# Redesigning a minibinder for RimP

The target is ribosome maturation factor RimP from Chlorobium: MQEALLKCVHEVLSATAGTKAEGVYFIGMTVKGSVVHRKIDVVVDADSGVRIDQCAFLSRRLRERLEEDEEMIGILGDNFDLVVGSPGLGEPIILDRQYGRHVGRLLRVSYSDLEGVEHELTGHLLEVSLAEGAGSIMLKPRVEKKKGKGEELENITLELGAVLRAVPEAEI

The starting design is a 74-residue minibinder: MIRVKFSNKMPSEETLEKLLSKVGISEKDFPKFIEIEPDGIKLSGLSEKKLSEYLELLSEVLEKNGISFRVKDD

Computed backbone of the complex, before any changes:
Amino acid sequence: MQEALLKCVHEVLSATAGTKAEGVYFIGMTVKGSVVHRKIDVVVDADSGVRIDQCAFLSRRLRERLEEDEEMIGILGDNFDLVVGSPGLGEPIILDRQYGRHVGRLLRVSYSDLEGVEHELTGHLLEVSLAEGAGSIMLKPRVEKKKGKGEELENITLELGAVLRAVPEAEI
Amino acid sequence: MIRVKFSNKMPSEETLEKLLSKVGISEKDFPKFIEIEPDGIKLSGLSEKKLSEYLELLSEVLEKNGISFRVKDD
């Protein structure tokens, strides 16, 4: 079921040239609910952030595609919920191309140093480089008051290959 | 009719209604076109042009504030 459904999703996303949904790319999908009432949640993004009208367009296209597919009709029937949406604050960045729209935002980043030791850093994303095979991000660390001084920390550049998890977060 | 659900943070009622004014809907008519739910909104009765304009404006607000959403097109 999930494999066949993913094929349909990717086919819809690959056929958007010239439409309002051009440039929208896949992030993830979850399928929940019962055999008689599935709930399909598809998450997508775009380099400038995905829009509601783009997601509405994709939702209609995907429903049409599923209702025309004999295999999917046999699996889903006509009683399924379908939603299409965006990632937001609190959701991990999973693709390198996502970083660009978060420039200026606070990120909580876990990374591994050259010795394999894991660290966590919270800071503002200043720059993104997506150079071929060697992407990097630059962060301005958030100053921690509890350490007893307001000493300004140097910017830190992390290779994306060293990043274990990055989460954009709301400013407090 | 379209339903939009927001994650974690919802735009203020004032913001959601102000966007209707920007697409030419008078304040007295807001309840005809928008139902505000605990975690989202339901839009109905707008022309395709006004709906598209509204959703574009709303998307800009969501992106600026990092709010994620889910869309169900009924």

The site centers on RimP's I52, a hydrophobic residue surrounded by binder V4, L55, L58, L62, F69 and V71. The binder's fourth strand pairs with the backbone of target V84 and S86, while its third helix reaches target R101 and R105. All structures and effects here come from a structure prediction model and its scoring of the interface, and none is confirmed by experiment.

## S68W

Binder S68, in a loop, rests against target P87 and hydrogen bonds to E91. What happens with tryptophan there?

Predicted affinity falls. The ring contacts target P87 and G88, but the E91 bond disappears, as does a backbone bond between binder G66 and target L89. The added bulk probably displaces the loop.

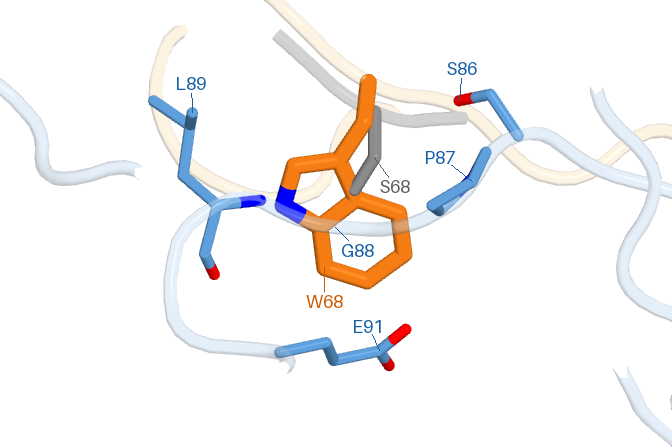
S68W near target P87, G88 and E91, with the old side chain gray, the new one orange and target residues blue. Here and below, any dashes link polar atoms that lie close in one sampled model; a bond that most other predictions lack is treated as absent in the text.

## E63Q+F69L

Binder E63 forms salt bridges from the third helix to target R101 and R105. On the fourth strand, F69 nestles among target V50, R51, I52, C55, G85 and S86. How do glutamine and leucine compare?

The candidate is predicted to bind far worse and cannot be placed reliably on RimP. Losing the charge, the ring or both could be responsible.

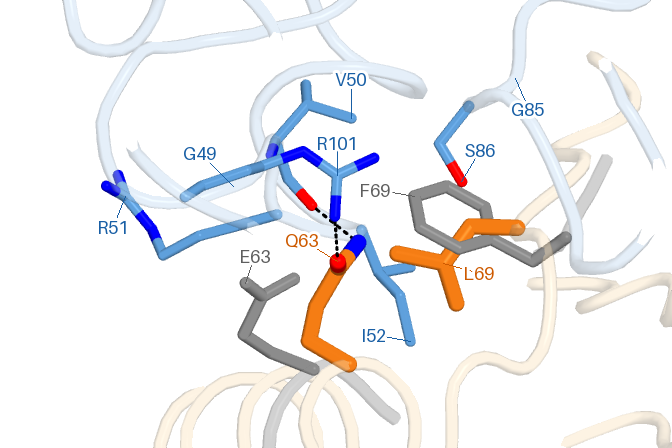
E63Q+F69L with target V50, I52, S86 and R101.

## N8Y+F69L

Binder loop residue N8 hydrogen bonds to the backbone of target L89. What if it becomes tyrosine, alongside the same leucine at 69?

This pair is far inferior by the score, again with no dependable placement. Suspicion falls on the shared F69L, since leucine may underfill the ring's space, though that change is not tested alone.

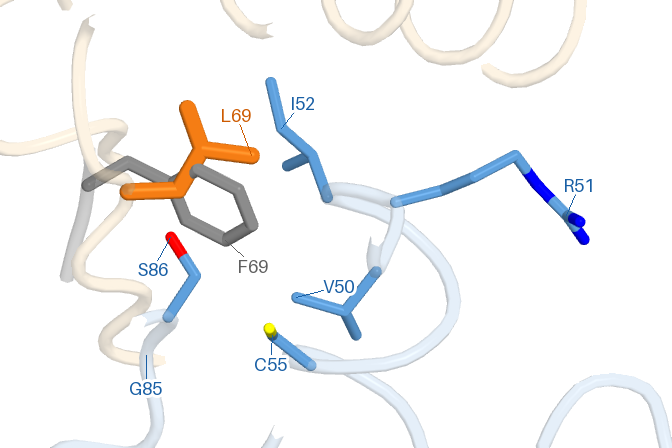
F69L among target V50, R51, I52 and C55.

## L55V+L58M

Both of these leucines on the binder's third helix touch target I52, and L55 also meets target D53. What do valine and methionine do?

Predicted affinity falls. Both keep their partners, while binder F69 loses contact with target G85. Leucine's shape may fit better at one or both positions.

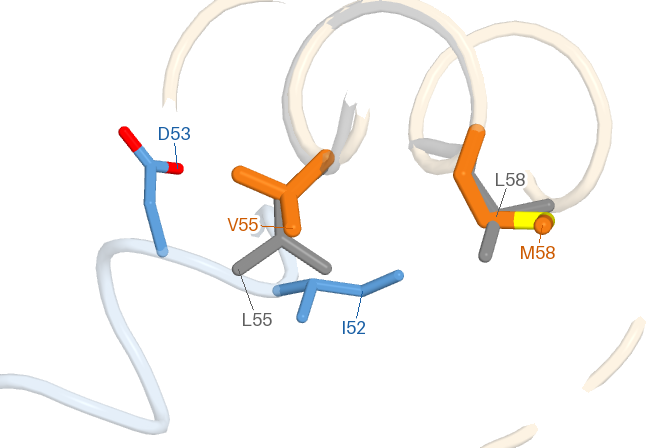
L55V+L58M beside target I52 and D53.

## E56Q

Binder E56, on the same helix, has no lasting contact with RimP. Does switching to neutral glutamine matter?

The candidate is predicted to bind better and becomes the best design so far. Q56 only grazes target R51 and D53, so the likely benefit is removing a negative charge near the acidic D53.

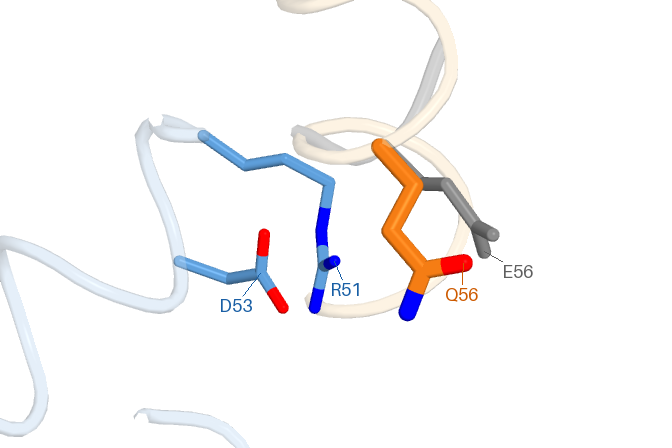
E56Q near target R51 and D53.

## E13R+D73N

Binder E13, in the first helix, makes no steady contact, while D73 on the fourth strand brushes target A56, S59 and R60. What comes of arginine and asparagine?

Predicted affinity rises, and both changes are carried forward. N73 lies against target A56 and R60 and hydrogen bonds to the A56 backbone, while R13 finds no partner. A closer fit at 73 is plausible, but the pair also makes the binder less negative, and neither change can take sole credit.

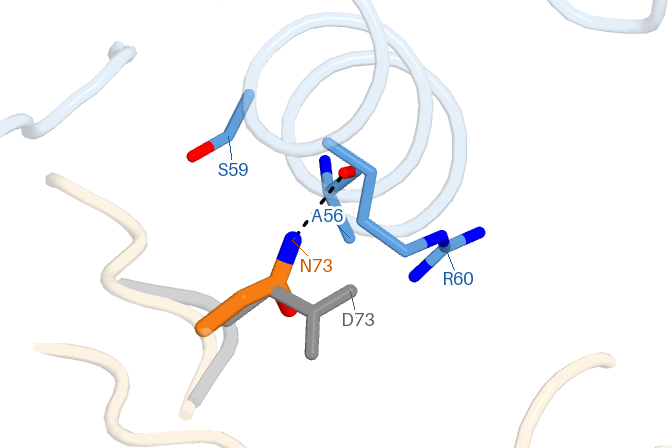
D73N with target A56, S59 and R60.

## L55Q+R70Q

Binder L55 covers target I52 and D53. R70, on the fourth strand, forms a salt bridge with target D41, leans on V83 and bonds to the S86 backbone. What if both become glutamine?

Predicted affinity falls sharply. Q55 keeps its neighbors and Q70 hydrogen bonds to target D41, but the salt bridge and the S86 bond vanish, along with nearby contacts to target G85, P87 and L89. Either lost hydrophobicity or lost charge could contribute.

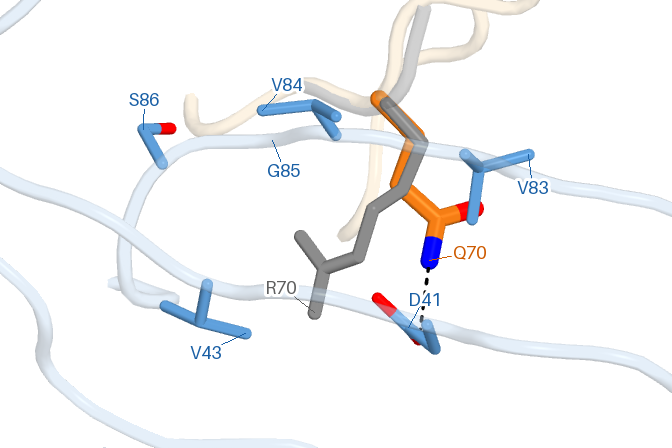
R70Q with target D41, V83 and S86.

## L55Q

How does glutamine at binder position 55, over target I52 and D53, fare alone?

It is far inferior by the score. Q55 still touches both residues, so the cost is probably chemical: a polar amide gives up water to sit against isoleucine and gets little back.

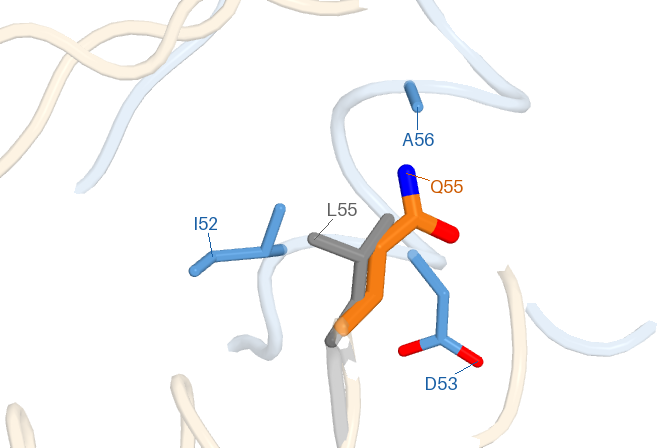
L55Q beside target I52, D53 and A56.

## K18F+L55Q

Binder K18, in the first helix, has no regular partner on RimP. What happens when phenylalanine there accompanies L55Q?

The candidate is predicted to bind far worse than the best design so far. F18 stays off the interface and Q55 keeps the same neighbors. Although binder S68 gains a bond to target E91, the penalty at 55 appears to dominate.

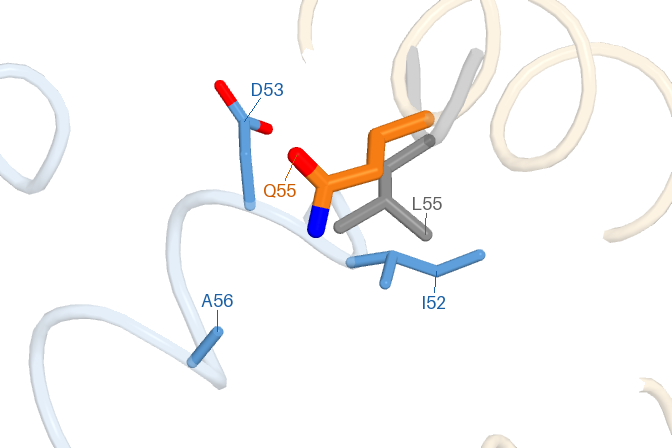
L55Q with target I52, D53 and A56.

## I67T

Binder loop residue I67 only skims target S86. What does the smaller, polar threonine do?

Predicted affinity is about level, and isoleucine stays. T67 skims the same residue, suggesting that this side chain contributes little to the interface.

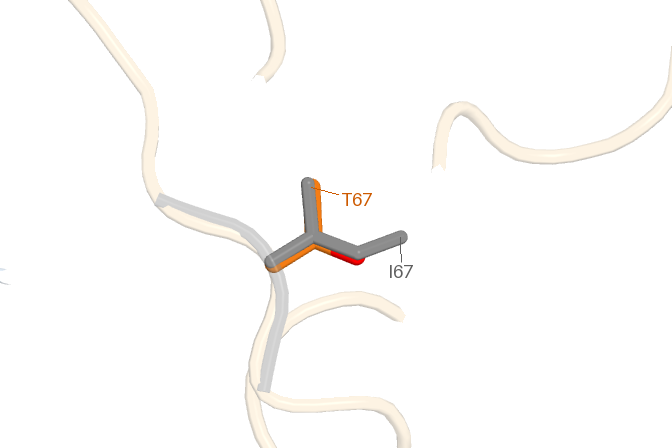
I67T, with no target residue near enough to draw.

## R70Q

Binder R70 engages target D41, V83 and S86. What does glutamine do here with L55 left intact?

The candidate is inferior by the score. Q70 still touches target V83, but trades the D41 salt bridge for a hydrogen bond and lets go of S86. The adjacent binder loop also loses target P87 and L89. Arginine's charge and reach both seem useful.

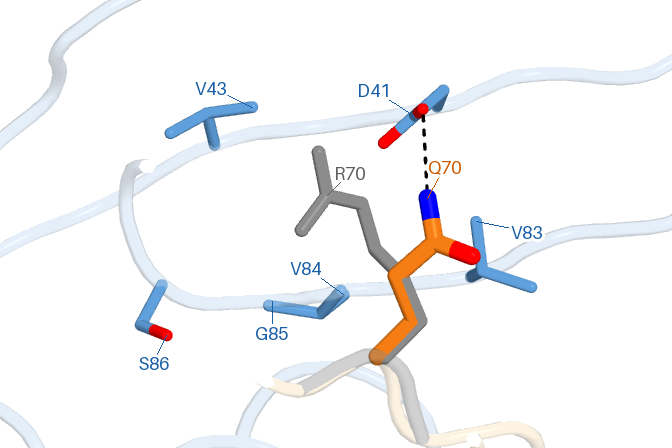
R70Q near target D41, V83 and S86.

## S52T+G66Q

Binder S52, in the third helix, lightly touches target K20 and D53, and loop residue G66 shares a backbone hydrogen bond with target L89. How do threonine and glutamine fare?

The pair is superior by the score, and both changes are kept. T52 hydrogen bonds to target K20. Q66 gives up the backbone bond but lies against target L89 and R105, and binder S68 shifts from target P87 to S86. The new contacts apparently outweigh the lost ones, though each change's share is unknown.

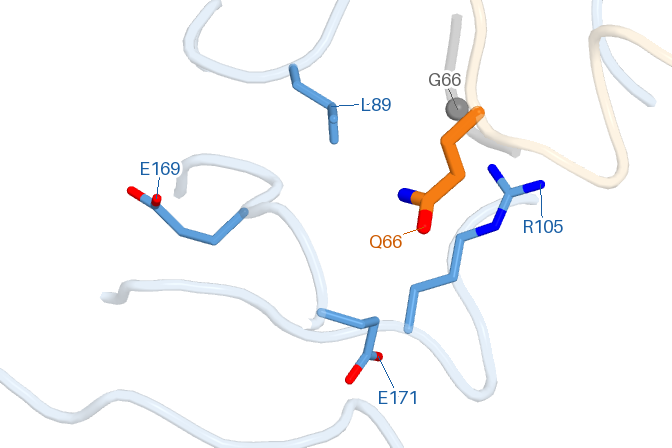
G66Q with target L89, R105, E169 and E171.

## Y54F

Binder Y54 sits on the third helix without steadily touching RimP. Does removing its hydroxyl matter?

The candidate is predicted to bind about as well, and tyrosine is retained. F54 makes no steady contact either, which probably explains the indifference.

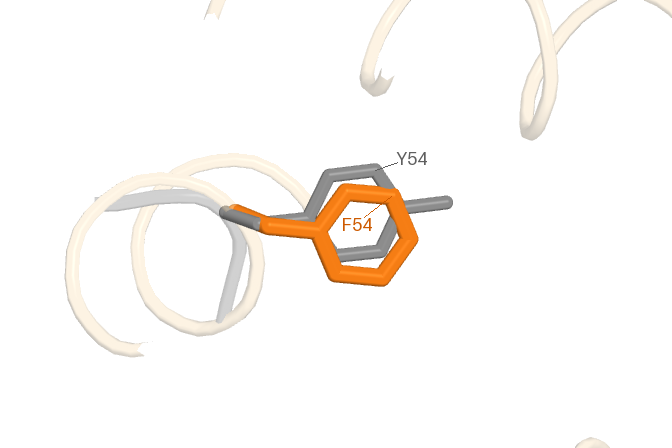
Y54F, with no target residue close enough to show.

## N8S+E63Y

Binder N8 now just brushes target L89, while E63 still pairs with target R101 and R105. What follows from serine and tyrosine?

Predicted affinity falls. S8 loses touch with RimP. Y63 meets target G49 and bonds to the R101 backbone, but both salt bridges are gone. An acid likely suits these arginines better, although N8S may share the blame.

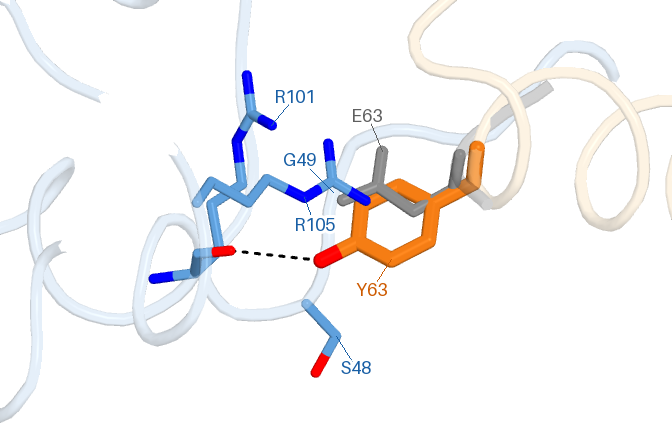
E63Y with target G49, R101 and R105.

## T52K

Binder T52 hydrogen bonds to target K20. How does lysine compare?

Predicted affinity falls steeply. K52 finds no stable partner, binder Q56 loses the hydrogen bond and packing it now has with target D53, and binder S68 leaves target S86. Repulsion between the two lysines is a likely cause.

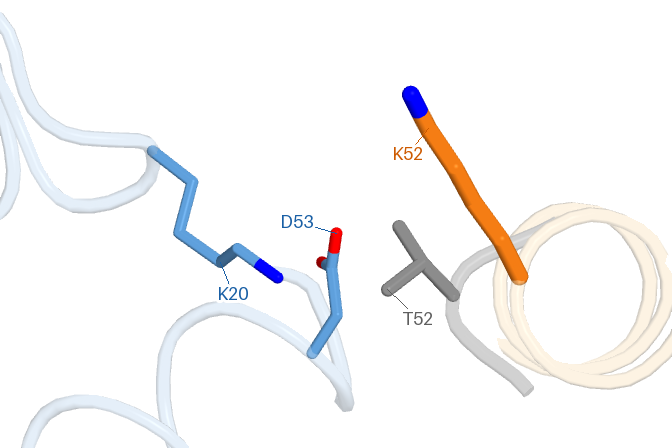
T52K near target K20 and D53.

## N73I

Binder N73 bonds to the backbone of target A56 and rests on R60. What happens with hydrophobic isoleucine?

The two are comparable by the score, so asparagine remains. I73 contacts target A56 and R60 without the hydrogen bond. Packing may compensate, or being uncharged may be what counts here.

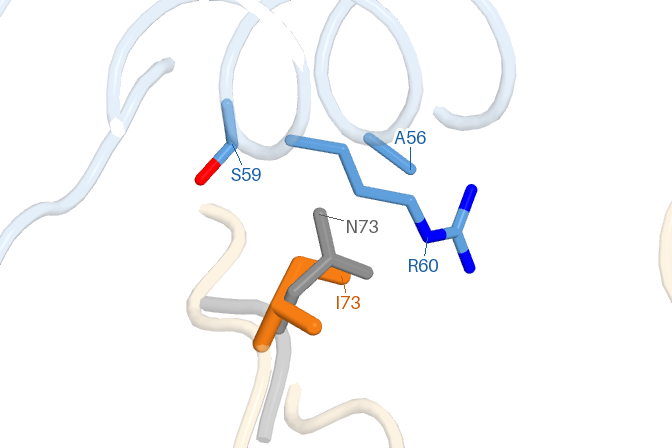
N73I with target A56, S59 and R60.

## S68G+R70V

Binder S68 touches target S86, and R70 holds target D41, V83 and S86. What if they shrink to glycine and valine?

The candidate is predicted to bind far worse. G68 makes only glancing contacts, and V70 sits on target V83 and G85 without reaching D41 or S86. Binder N8 regains its bond to target L89, but the missing salt bridge and perhaps a looser loop seem to outweigh it.

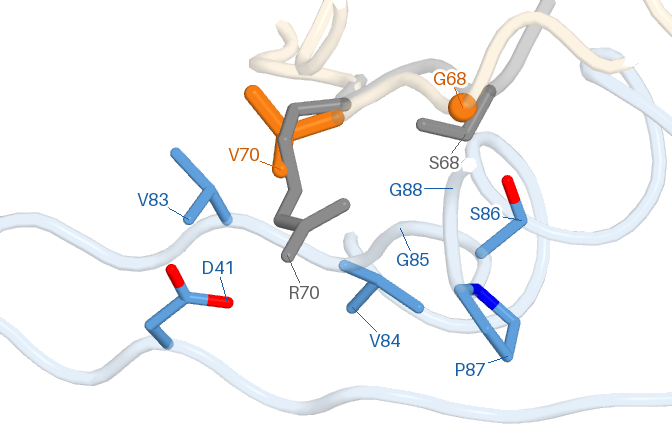
S68G+R70V with target D41, V83, G85 and S86.

## E13R+S52T+E56Q+G66Q+D73N

The best design overall carries these five changes: MIRVKFSNKMPSRETLEKLLSKVGISEKDFPKFIEIEPDGIKLSGLSEKKLTEYLQLLSEVLEKNQISFRVKND

It is predicted to bind far better than the start, with a confidently modelled interface.

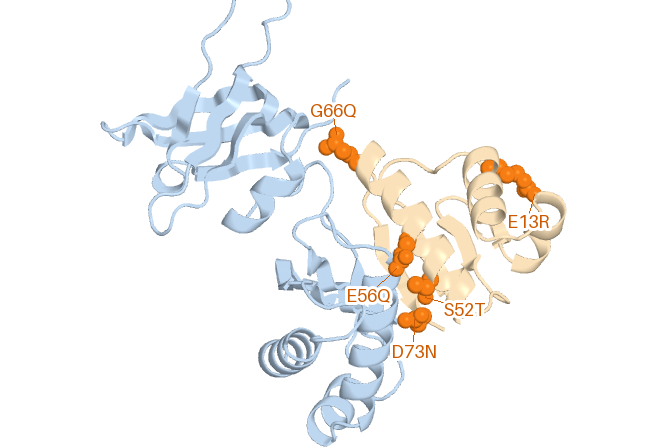
The final complex, with RimP pale blue, the binder pale orange and the changed side chains as orange spheres.

## What RimP wants from a binder

The predictions favor a hydrophobic cup around target I52, built from binder V4, L55, L58, L62, F69 and V71, beside a strand paired with target V84 and S86. Leucine at 55 has the clearest support, and the ring at 69 probably matters too.

Around that core, they favor complementary charges: binder R70 for target D41, and probably binder E63 for target R101 and R105. At the rim, the best design uses the neutral polar side chains T52, Q56, Q66 and N73, with isoleucine also tolerated at 73. Modest changes at binder positions 54 and 67 make little difference.

The predictions argue against a polar amide at binder position 55, tryptophan at 68, giving up the salt bridges at 63 and 70, and placing like charges near target K20 or D53.